# A nanobody against an HP0268 domain protein from Helicobacter

## The starting design

Let's start with a nanobody modelled against an HP0268 domain-containing protein from Helicobacter. Its CDR2 lies across the target's strands, while its framework and other CDRs meet neighbouring loops. Everything you'll hear about structure and binding is a model's prediction, untested by experiment.

The target sequence: MDFKLAKSTSQSAETTITLKEIQESVKDQEKFFYFSNENNHKDLLKIVEQFNKSGRSAYLREAKFGLDEKEYIYELHII

The starting nanobody: QVKLEESGGGLVQAGGSLRLSCAASGRSIITFNFGWFRQTPGKERELVAAILARGGFTHYADSVKGRFTISRDNAKSTVYLQMNSLKPEDTAVYYCAAEDTYTDEGYWGPGTQVTVSS

Structure prediction before any mutation:
């Protein structure tokens, strides 16, 4: 399953990451990932569940661009 | 209570550069997401650039990509917008905005005028 990363601009190329790539990137460090709002929320929650099962804390929340009411992205914080 | 104040605006020729600063006072800004917005008369305010709190994710409007850079210095409670290769179309009032990710409280600065002459 590929997750869409948040874009730095609307016209940026779509970039994806897999759960395995997330796990390899995190290792034993605190890390943040930012996902497009085009992802299914329930699918992103599965990432949280996998880290929780491995004994790590992970939190998923919506992040806005300052006070922009029109767009948001998902912030995944793994501790 | 957080107060935001922009500075660094002014008149500049096309192709020039300006650096805007947004100074925050009142509380630590470490938990704040910031955005720079701009508005011309008769138009809606538009997002120009954003920088998120702890992870440092940045986002830019397509019209400024590669020309503008947002950054933050939490120790100085300041957010910057470096504007290079300015175009007359960049003429606007630029606003700094912040949202505290803890409380969802939002704050706007009073704005600074940027005028780019051809």
């Amino acid at each position: 399953m590929d997750f869409k990363l948040a874009k730095s601009t609307s016209q940026s190329a779509e970039t994806t990451i897999t759960l395995k790539e997330i796990q390899e990137s995190v290792k034993d460090q605190e890390k943040f990932f930012y996902f497009s709002n085009e992802n299914n929320h329930k699918d992103l929650l599965k990432i949280v569940e996998q880290f929780n099962k491995s004994g790590r804390s992970a939190y998923l929340r919506e992040a806005k661009f300052g006070l922009d009411e029109k767009e948001y992205i998902y912030e995944l914080h793994i501790i | 209570q957080v107060k935001l104040e922009e500075s660094g605006g002014g008149l500049v020729q096309a192709g020039g550069s300006l650096r805007l600063s947004c100074a925050a006072s009142g509380r630590s800004i470490i938990t704040f997401n910031f955005g720079w917005f701009r508005q011309t008369p008769g138009k809606e305010r538009e997002l120009v650039a954003a920088i998120l709190a702890r992870g440092g994710f940045t986002h830019y409007a397509d019209s400024v990509k590669g020309r503008f850079t947002i950054s933050r210095d939490n120790a100085k409670s300041t957010v910057y917008l470096q504007m290079n290769s300015l175009k007359p179309e960049d003429t606007a009032v630029y606003y700094c905005a912040a949202e505290d990710t803890y409380t969802d409280e939002g704050y706007w600065g009073p704005g600074t005028q940027v005028t780019v002459s051809s």

Numbering runs sequentially along each chain, without an antibody scheme. The binder's L47, A50, L52, F57 and H59 gather around the target's F65, and its F57 also reaches the target's A6, Y34 and I73. The binder's A97 and W108 rest on the target's L67. Every mutation is in the binder, made on the best design so far.

## G55P and Y102D

The G55P, Y102D variant is predicted to bind less avidly than the starting design. In CDR2, the G55 backbone hydrogen-bonds to the target's Y34, while Y102 in CDR3 has no steady partner. The variant has no reliable pose, though proline may restrict that backbone. We keep the starting design.

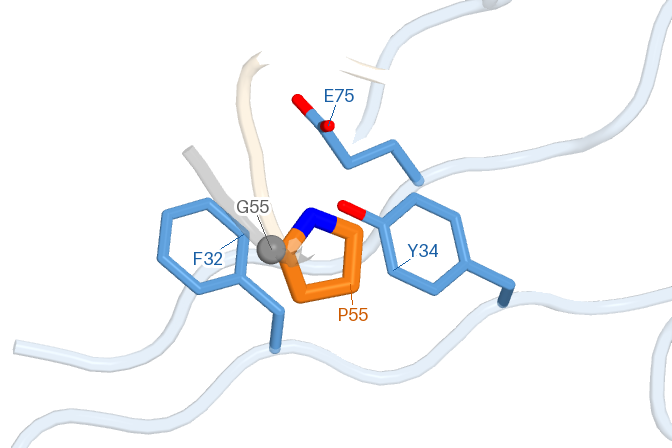
G55P laid onto the earlier pose near target F32, Y34 and E75, with the old side chain gray, the new one orange and target residues blue. Dashes in these pictures mark polar contacts in a single prediction; the description keeps to bonds found in a majority of the models.

## G55L and F57M

With G55L and F57M, predicted recognition is far poorer than in the starting design. The model cannot place this variant confidently. Methionine may poorly replace the flat ring lying against the target's A6, Y34, F65 and I73, and leucine adds bulk beside that same Y34. Both are dropped.

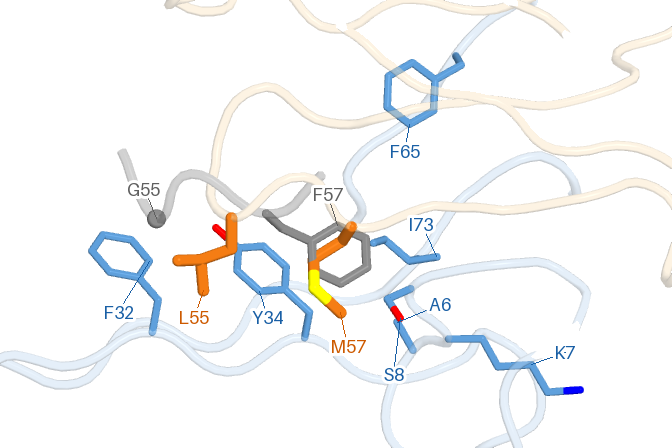
G55L and F57M with target A6, F32, Y34, F65 and I73.

## G55N and T58R

Modelling suggests that, with G55N and T58R, the binder gains affinity. Asparagine both hydrogen-bonds to the target's Y34 and lies against it, where glycine offered only backbone. Position 58, also in CDR2, grazes the target's S8 before and its K7 to T9 afterwards. The pose shifts too, bringing the binder's F37 onto the target's F65 and L67, so credit is hard to assign. This becomes the best design so far.

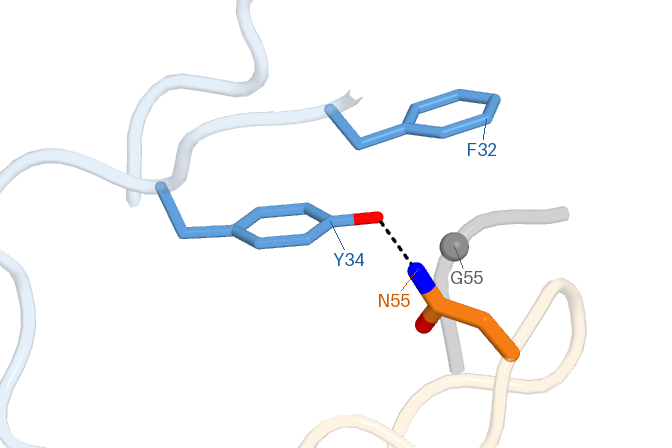
G55N with target F32 and Y34.

## A50V and R58T

The A50V, R58T variant is expected to bind far less avidly than the best design so far. No dependable pose emerges. R58T merely restores a lightly engaged starting residue, so I suspect valine, whose branches may crowd the target's F65 where alanine fits. We keep neither.

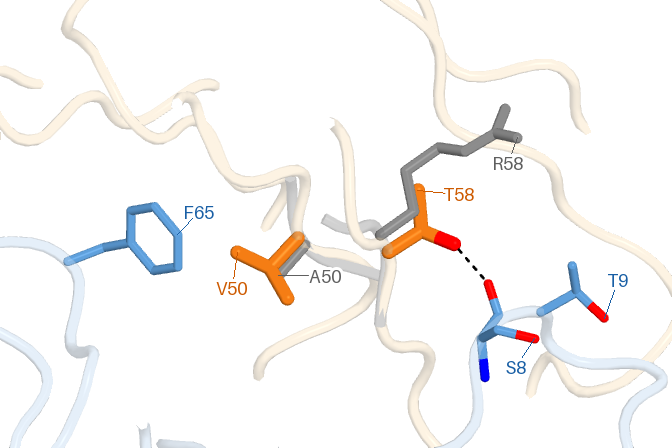
A50V and R58T with target S8, T9 and F65.

## G35T and L52A

With G35T and L52A, predicted recognition is poorer. In CDR1, threonine now leans on the target's F65, which glycine only brushed. But shortening L52 gives up the target's A63 and F65, leaving Y34, and the binder's E44 loses its salt bridge to the target's K70. Alanine may leave a hydrophobic gap. We discard the pair.

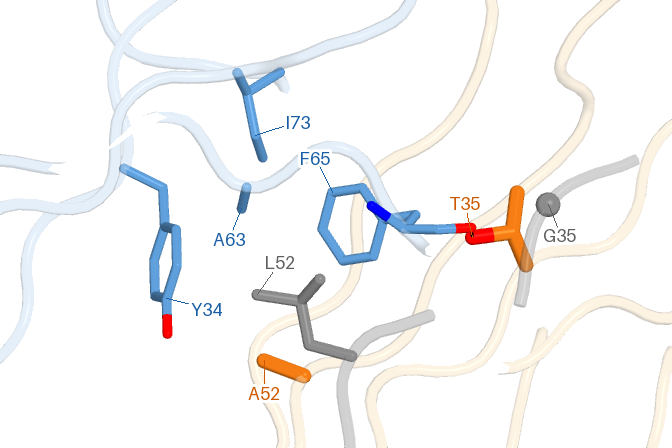
G35T and L52A with target Y34, A63, F65 and I73.

## A97M and E99Q

Modelling suggests that A97M with E99Q costs affinity. Both sit in CDR3. Position 97 trades the target's L67 for its F65 and G66, while position 99 keeps the target's K64 but releases F65. The binder's F37 also leaves the target's L67, so the longer methionine may disturb how this loop sits. Neither stays.

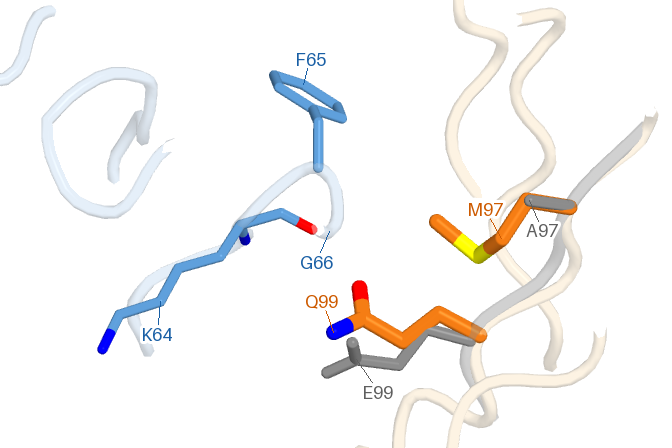
A97M and E99Q with target K64, F65 and G66, the old binder laid onto the new pose.

## F57Y and D104Y

The F57Y, D104Y variant is predicted to bind far less avidly, and its placement is uncertain. F57 nestles among the target's A6, S8, Y34 and I73, where an added hydroxyl may not fit. D104 in CDR3 has no steady contact, but could still matter. We leave both behind.

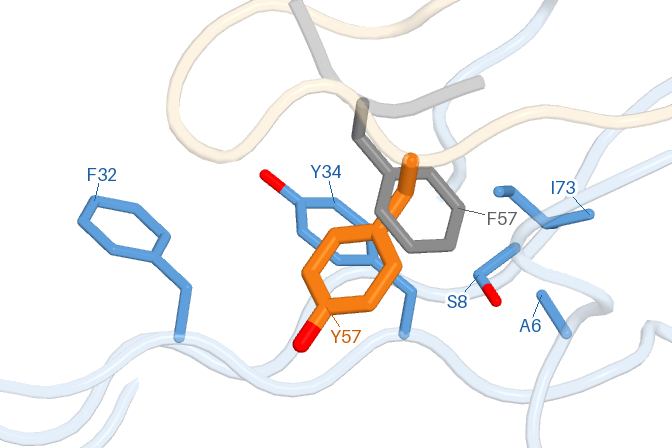
F57Y with target A6, S8, F32, Y34 and I73.

## A50Y and A97S

With A50Y and A97S, predicted recognition is far poorer, with no trustworthy pose. These alanines meet the target's F65 and L67, respectively. Tyrosine probably needs too much room, and serine puts a polar group against a greasy side chain. The alanines stay.

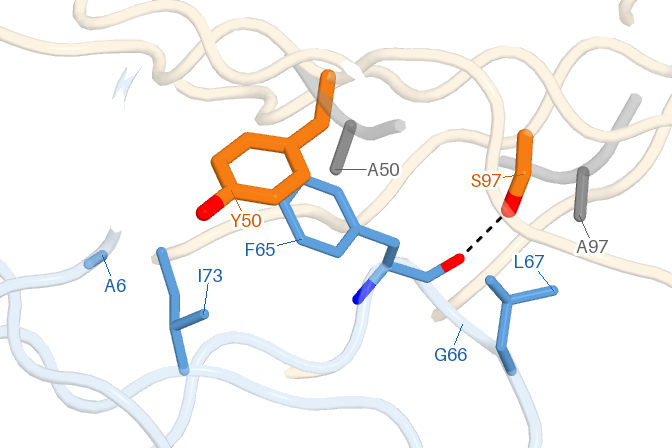
A50Y and A97S with target F65, G66, L67 and I73.

## F34W and R58D

Modelling suggests that, with F34W and R58D, the binder loses much affinity. It finds no convincing pose. The binder's F34, in CDR1, hardly meets the target's F65, and R58 only skims the target's K7 to T9, so contacts explain little. Perhaps tryptophan disturbs the nanobody's own core. Both are discarded.

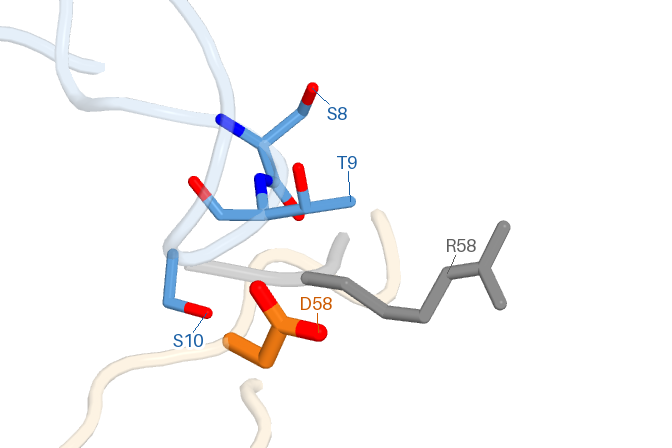
R58D with target S8, T9 and S10.

## L52Y and F57M

The L52Y, F57M variant is expected to bind far less avidly. Again, the model settles on no clear arrangement. Tyrosine may overfill leucine's place among the target's Y34, A63 and F65, while methionine removes the ring beside the target's I73. Neither goes forward.

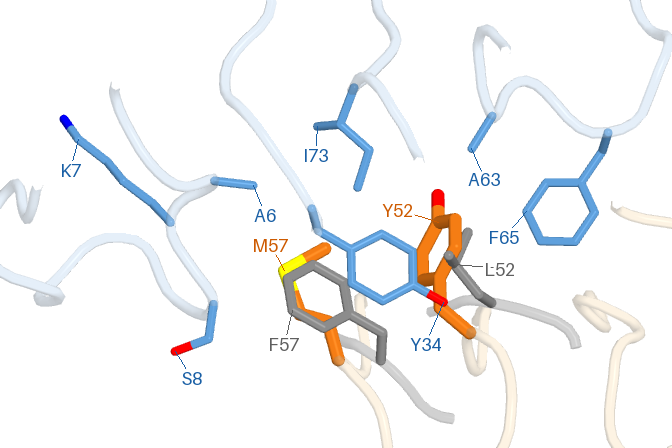
L52Y and F57M with target A6, Y34, A63, F65 and I73.

## A50L and N55Y

With A50L and N55Y, predicted recognition is far poorer, and the pose is unresolved. Both add bulk, one against the target's F65 and the other where asparagine hydrogen-bonds to the target's Y34. Crowding at either site is plausible. We drop them.

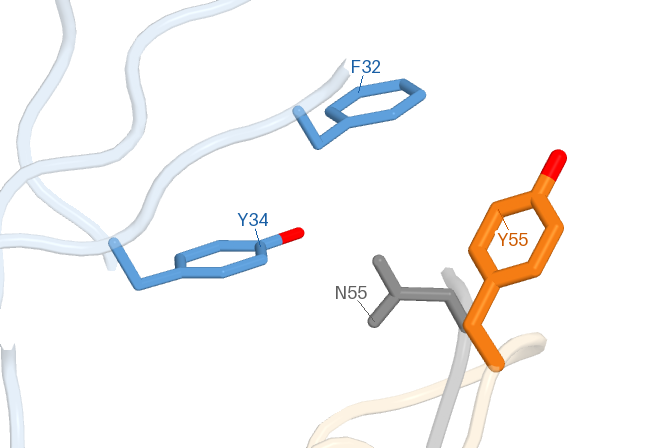
N55Y laid onto the earlier pose, with target F32 and Y34.

## N33Q and F34I

Modelling suggests a large loss of affinity with N33Q and F34I. No credible complex emerges. In CDR1, N33 hydrogen-bonds to the target's K64 backbone and touches its F65, and glutamine may be too long for that geometry. Isoleucine replaces a ring that scarcely meets the target. We keep the earlier residues.

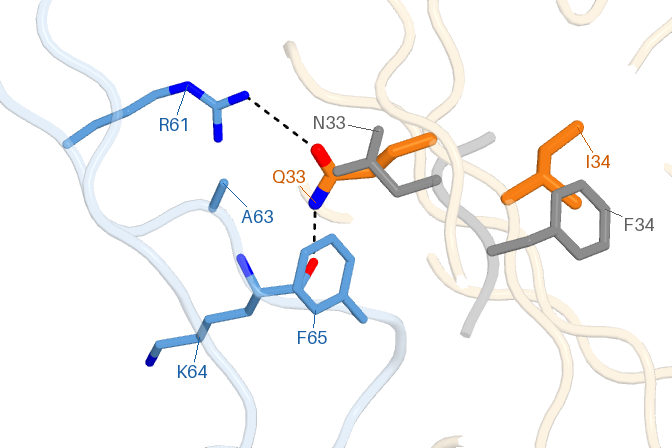
N33Q and F34I with target R61, A63, K64 and F65.

## L52I and R54T

The L52I, R54T variant is predicted to bind more avidly than the best design so far. Isoleucine keeps the target's Y34 and F65 but releases A63. In CDR2, threonine keeps the target's F32 and gives up arginine's salt bridge to E75, but also removes a positive charge near the target's R61. That relief may help, as may a new salt bridge from the binder's R45 to the target's D68. We carry both forward.

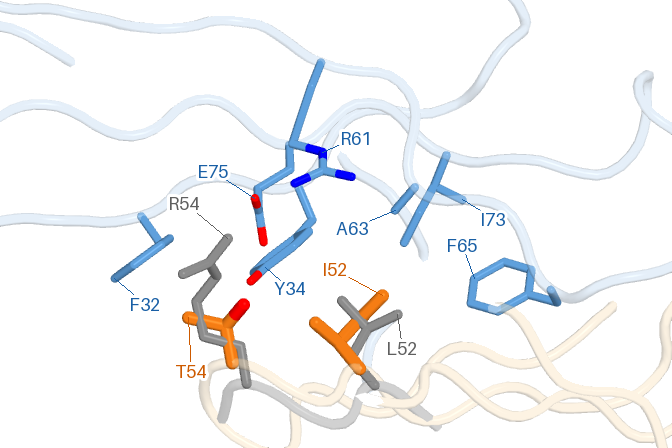
L52I and R54T with target F32, Y34, R61, F65 and E75.

## N33D, N55P and T101A

With N33D, N55P and T101A, predicted recognition is far poorer. Aspartate gains a salt bridge to the target's R61 but abandons its K64 backbone and F65. Proline touches the target's F32 and Y34 without asparagine's hydrogen bond, and position 101 in CDR3 still just grazes R61. The new charge pair apparently cannot repay the losses, which include R45's hold on the target. None is kept.

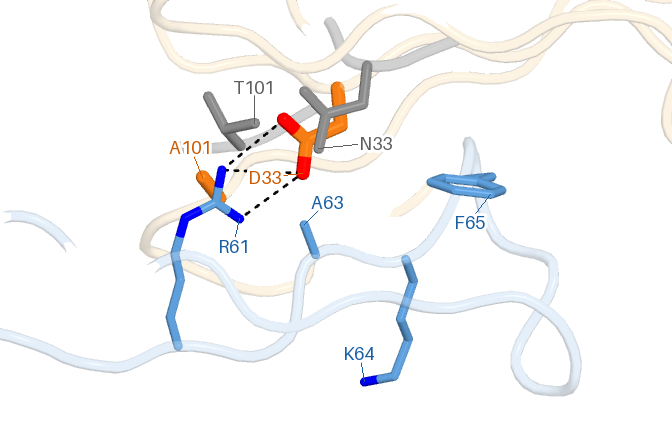
N33D and T101A with target R61, A63, K64 and F65.

## A53N and E99A

Modelling suggests that, with A53N and E99A, the binder loses affinity. Position 53 in CDR2 has no steady contact either way, and alanine 99 meets the target's K64 and F65 as glutamate did. The binder's T54 gains hydrogen bonds, but its R45 loses the target's D68. The mutated sites offer no clear explanation, and we set the pair aside.

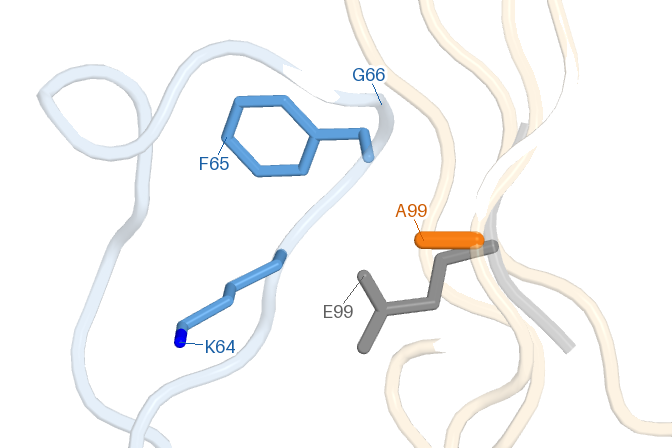
E99A with target K64, F65 and G66.

## T54E, N55R and F57L

The T54E, N55R, F57L variant is expected to bind far less avidly, and it cannot be positioned reliably. Long, charged side chains replace compact ones at the target's F32 and Y34, and leucine removes the ring at position 57. Any of these could be responsible. All are dropped.

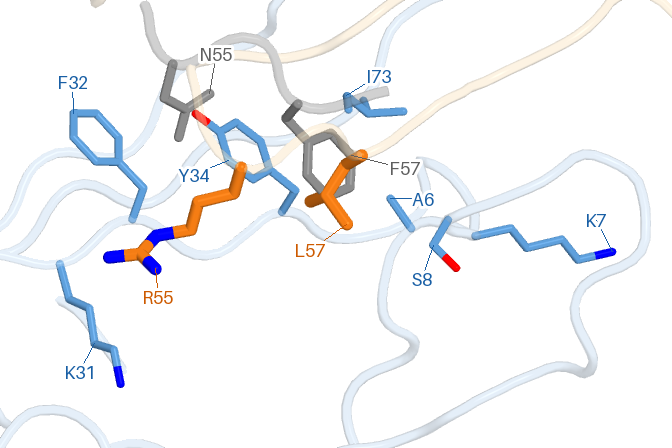
N55R and F57L with target A6, F32, Y34 and I73.

## N55T, E99A and Y102R

With N55T, E99A and Y102R, predicted recognition improves on the best design so far. Threonine keeps the hydrogen bond to the target's Y34 and takes over contact with its F32 from the binder's T54. Alanine 99 still meets the target's K64 and F65, position 102 still lacks a steady partner, and the binder's T101 backbone gains a hydrogen bond to the target's R61. Since E99A also appeared in a variant predicted to be weaker, threonine is a tempting explanation, though unproven. We keep all three.

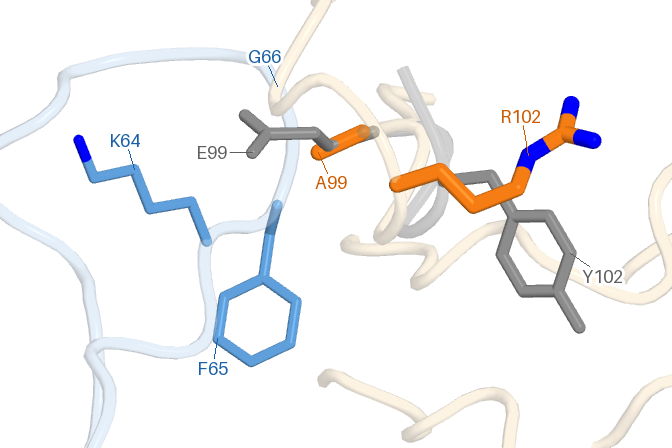
E99A and Y102R with target K64, F65 and G66.

## N33Y, F34M and Y107F

Modelling suggests that N33Y, F34M and Y107F together cost a great deal of affinity. Tyrosine 33 lies against the target's A63 and F65 but lacks the hydrogen bond to its K64 backbone. Position 34 and CDR3's position 107 lose their faint contacts, and the binder's F37 and R45 leave the target's L67. Added bulk seems a poor substitute for that bond. We retain none.

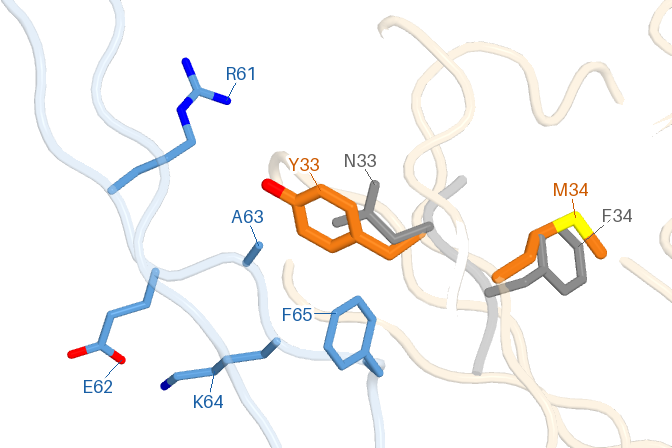
N33Y and F34M with target R61, A63, K64 and F65.

## F34L and F57W

The F34L, F57W variant is predicted to bind far less avidly. Leucine, like phenylalanine, only brushes the target's F65. Tryptophan keeps the old ring's partners and adds the target's K7, but the binder's Y60 loses its backbone hydrogen bond to K7 and its contact with S8. The larger ring may displace that target loop. Both are set aside.

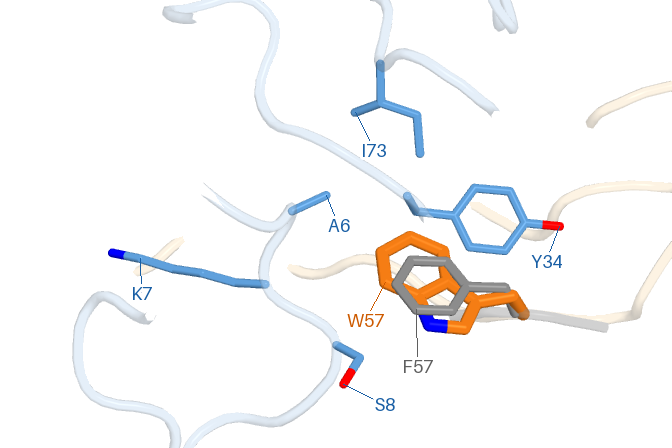
F57W with target A6, K7, S8, Y34 and I73.

## What this target wants

The best design overall carries L52I, R54T, G55T, T58R, E99A and Y102R relative to the start. It is predicted to bind far better, with moderate confidence in its interface.

Its sequence: QVKLEESGGGLVQAGGSLRLSCAASGRSIITFNFGWFRQTPGKERELVAAIIATTGFRHYADSVKGRFTISRDNAKSTVYLQMNSLKPEDTAVYYCAAADTRTDEGYWGPGTQVTVSS

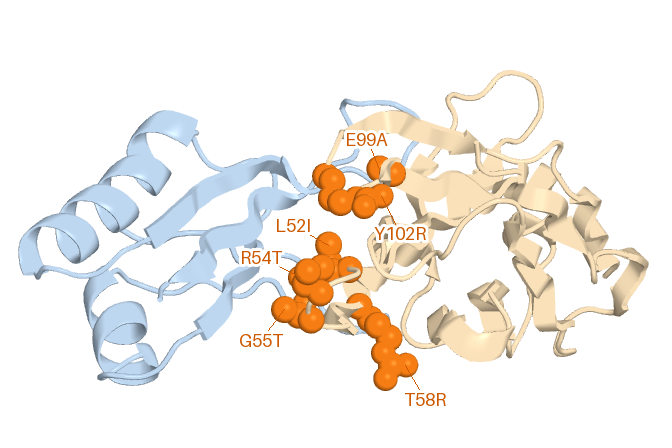
The final complex, target pale blue and binder pale orange, with side chains that differ from the start as orange spheres.

Because mutations always came together, individual preferences remain inferences. The predictions favor a close hydrophobic fit around the target's F65 and L67, supplied by the binder's F37, L47 and W108, small alanines at 50 and 97, and a medium aliphatic residue at 52. On the target's strands, they favor the binder's F57 against Y34 and I73, with a compact polar residue at 55, threonine or asparagine, hydrogen-bonding to Y34.

Around that core, they favor keeping the binder's N33 bonded to the target's K64 backbone, and its H59 and Y60 bonded to the target's K7 backbone. The binder's R45, D62 and D104 add salt bridges to the target's D68, K7 and R61, respectively.

Finally, the predictions argue against enlarging the binder's position 50, putting proline or a large side chain at 55, or replacing N33, F57 or even the barely engaged F34. Every variant that made one of those changes fared worse in the model.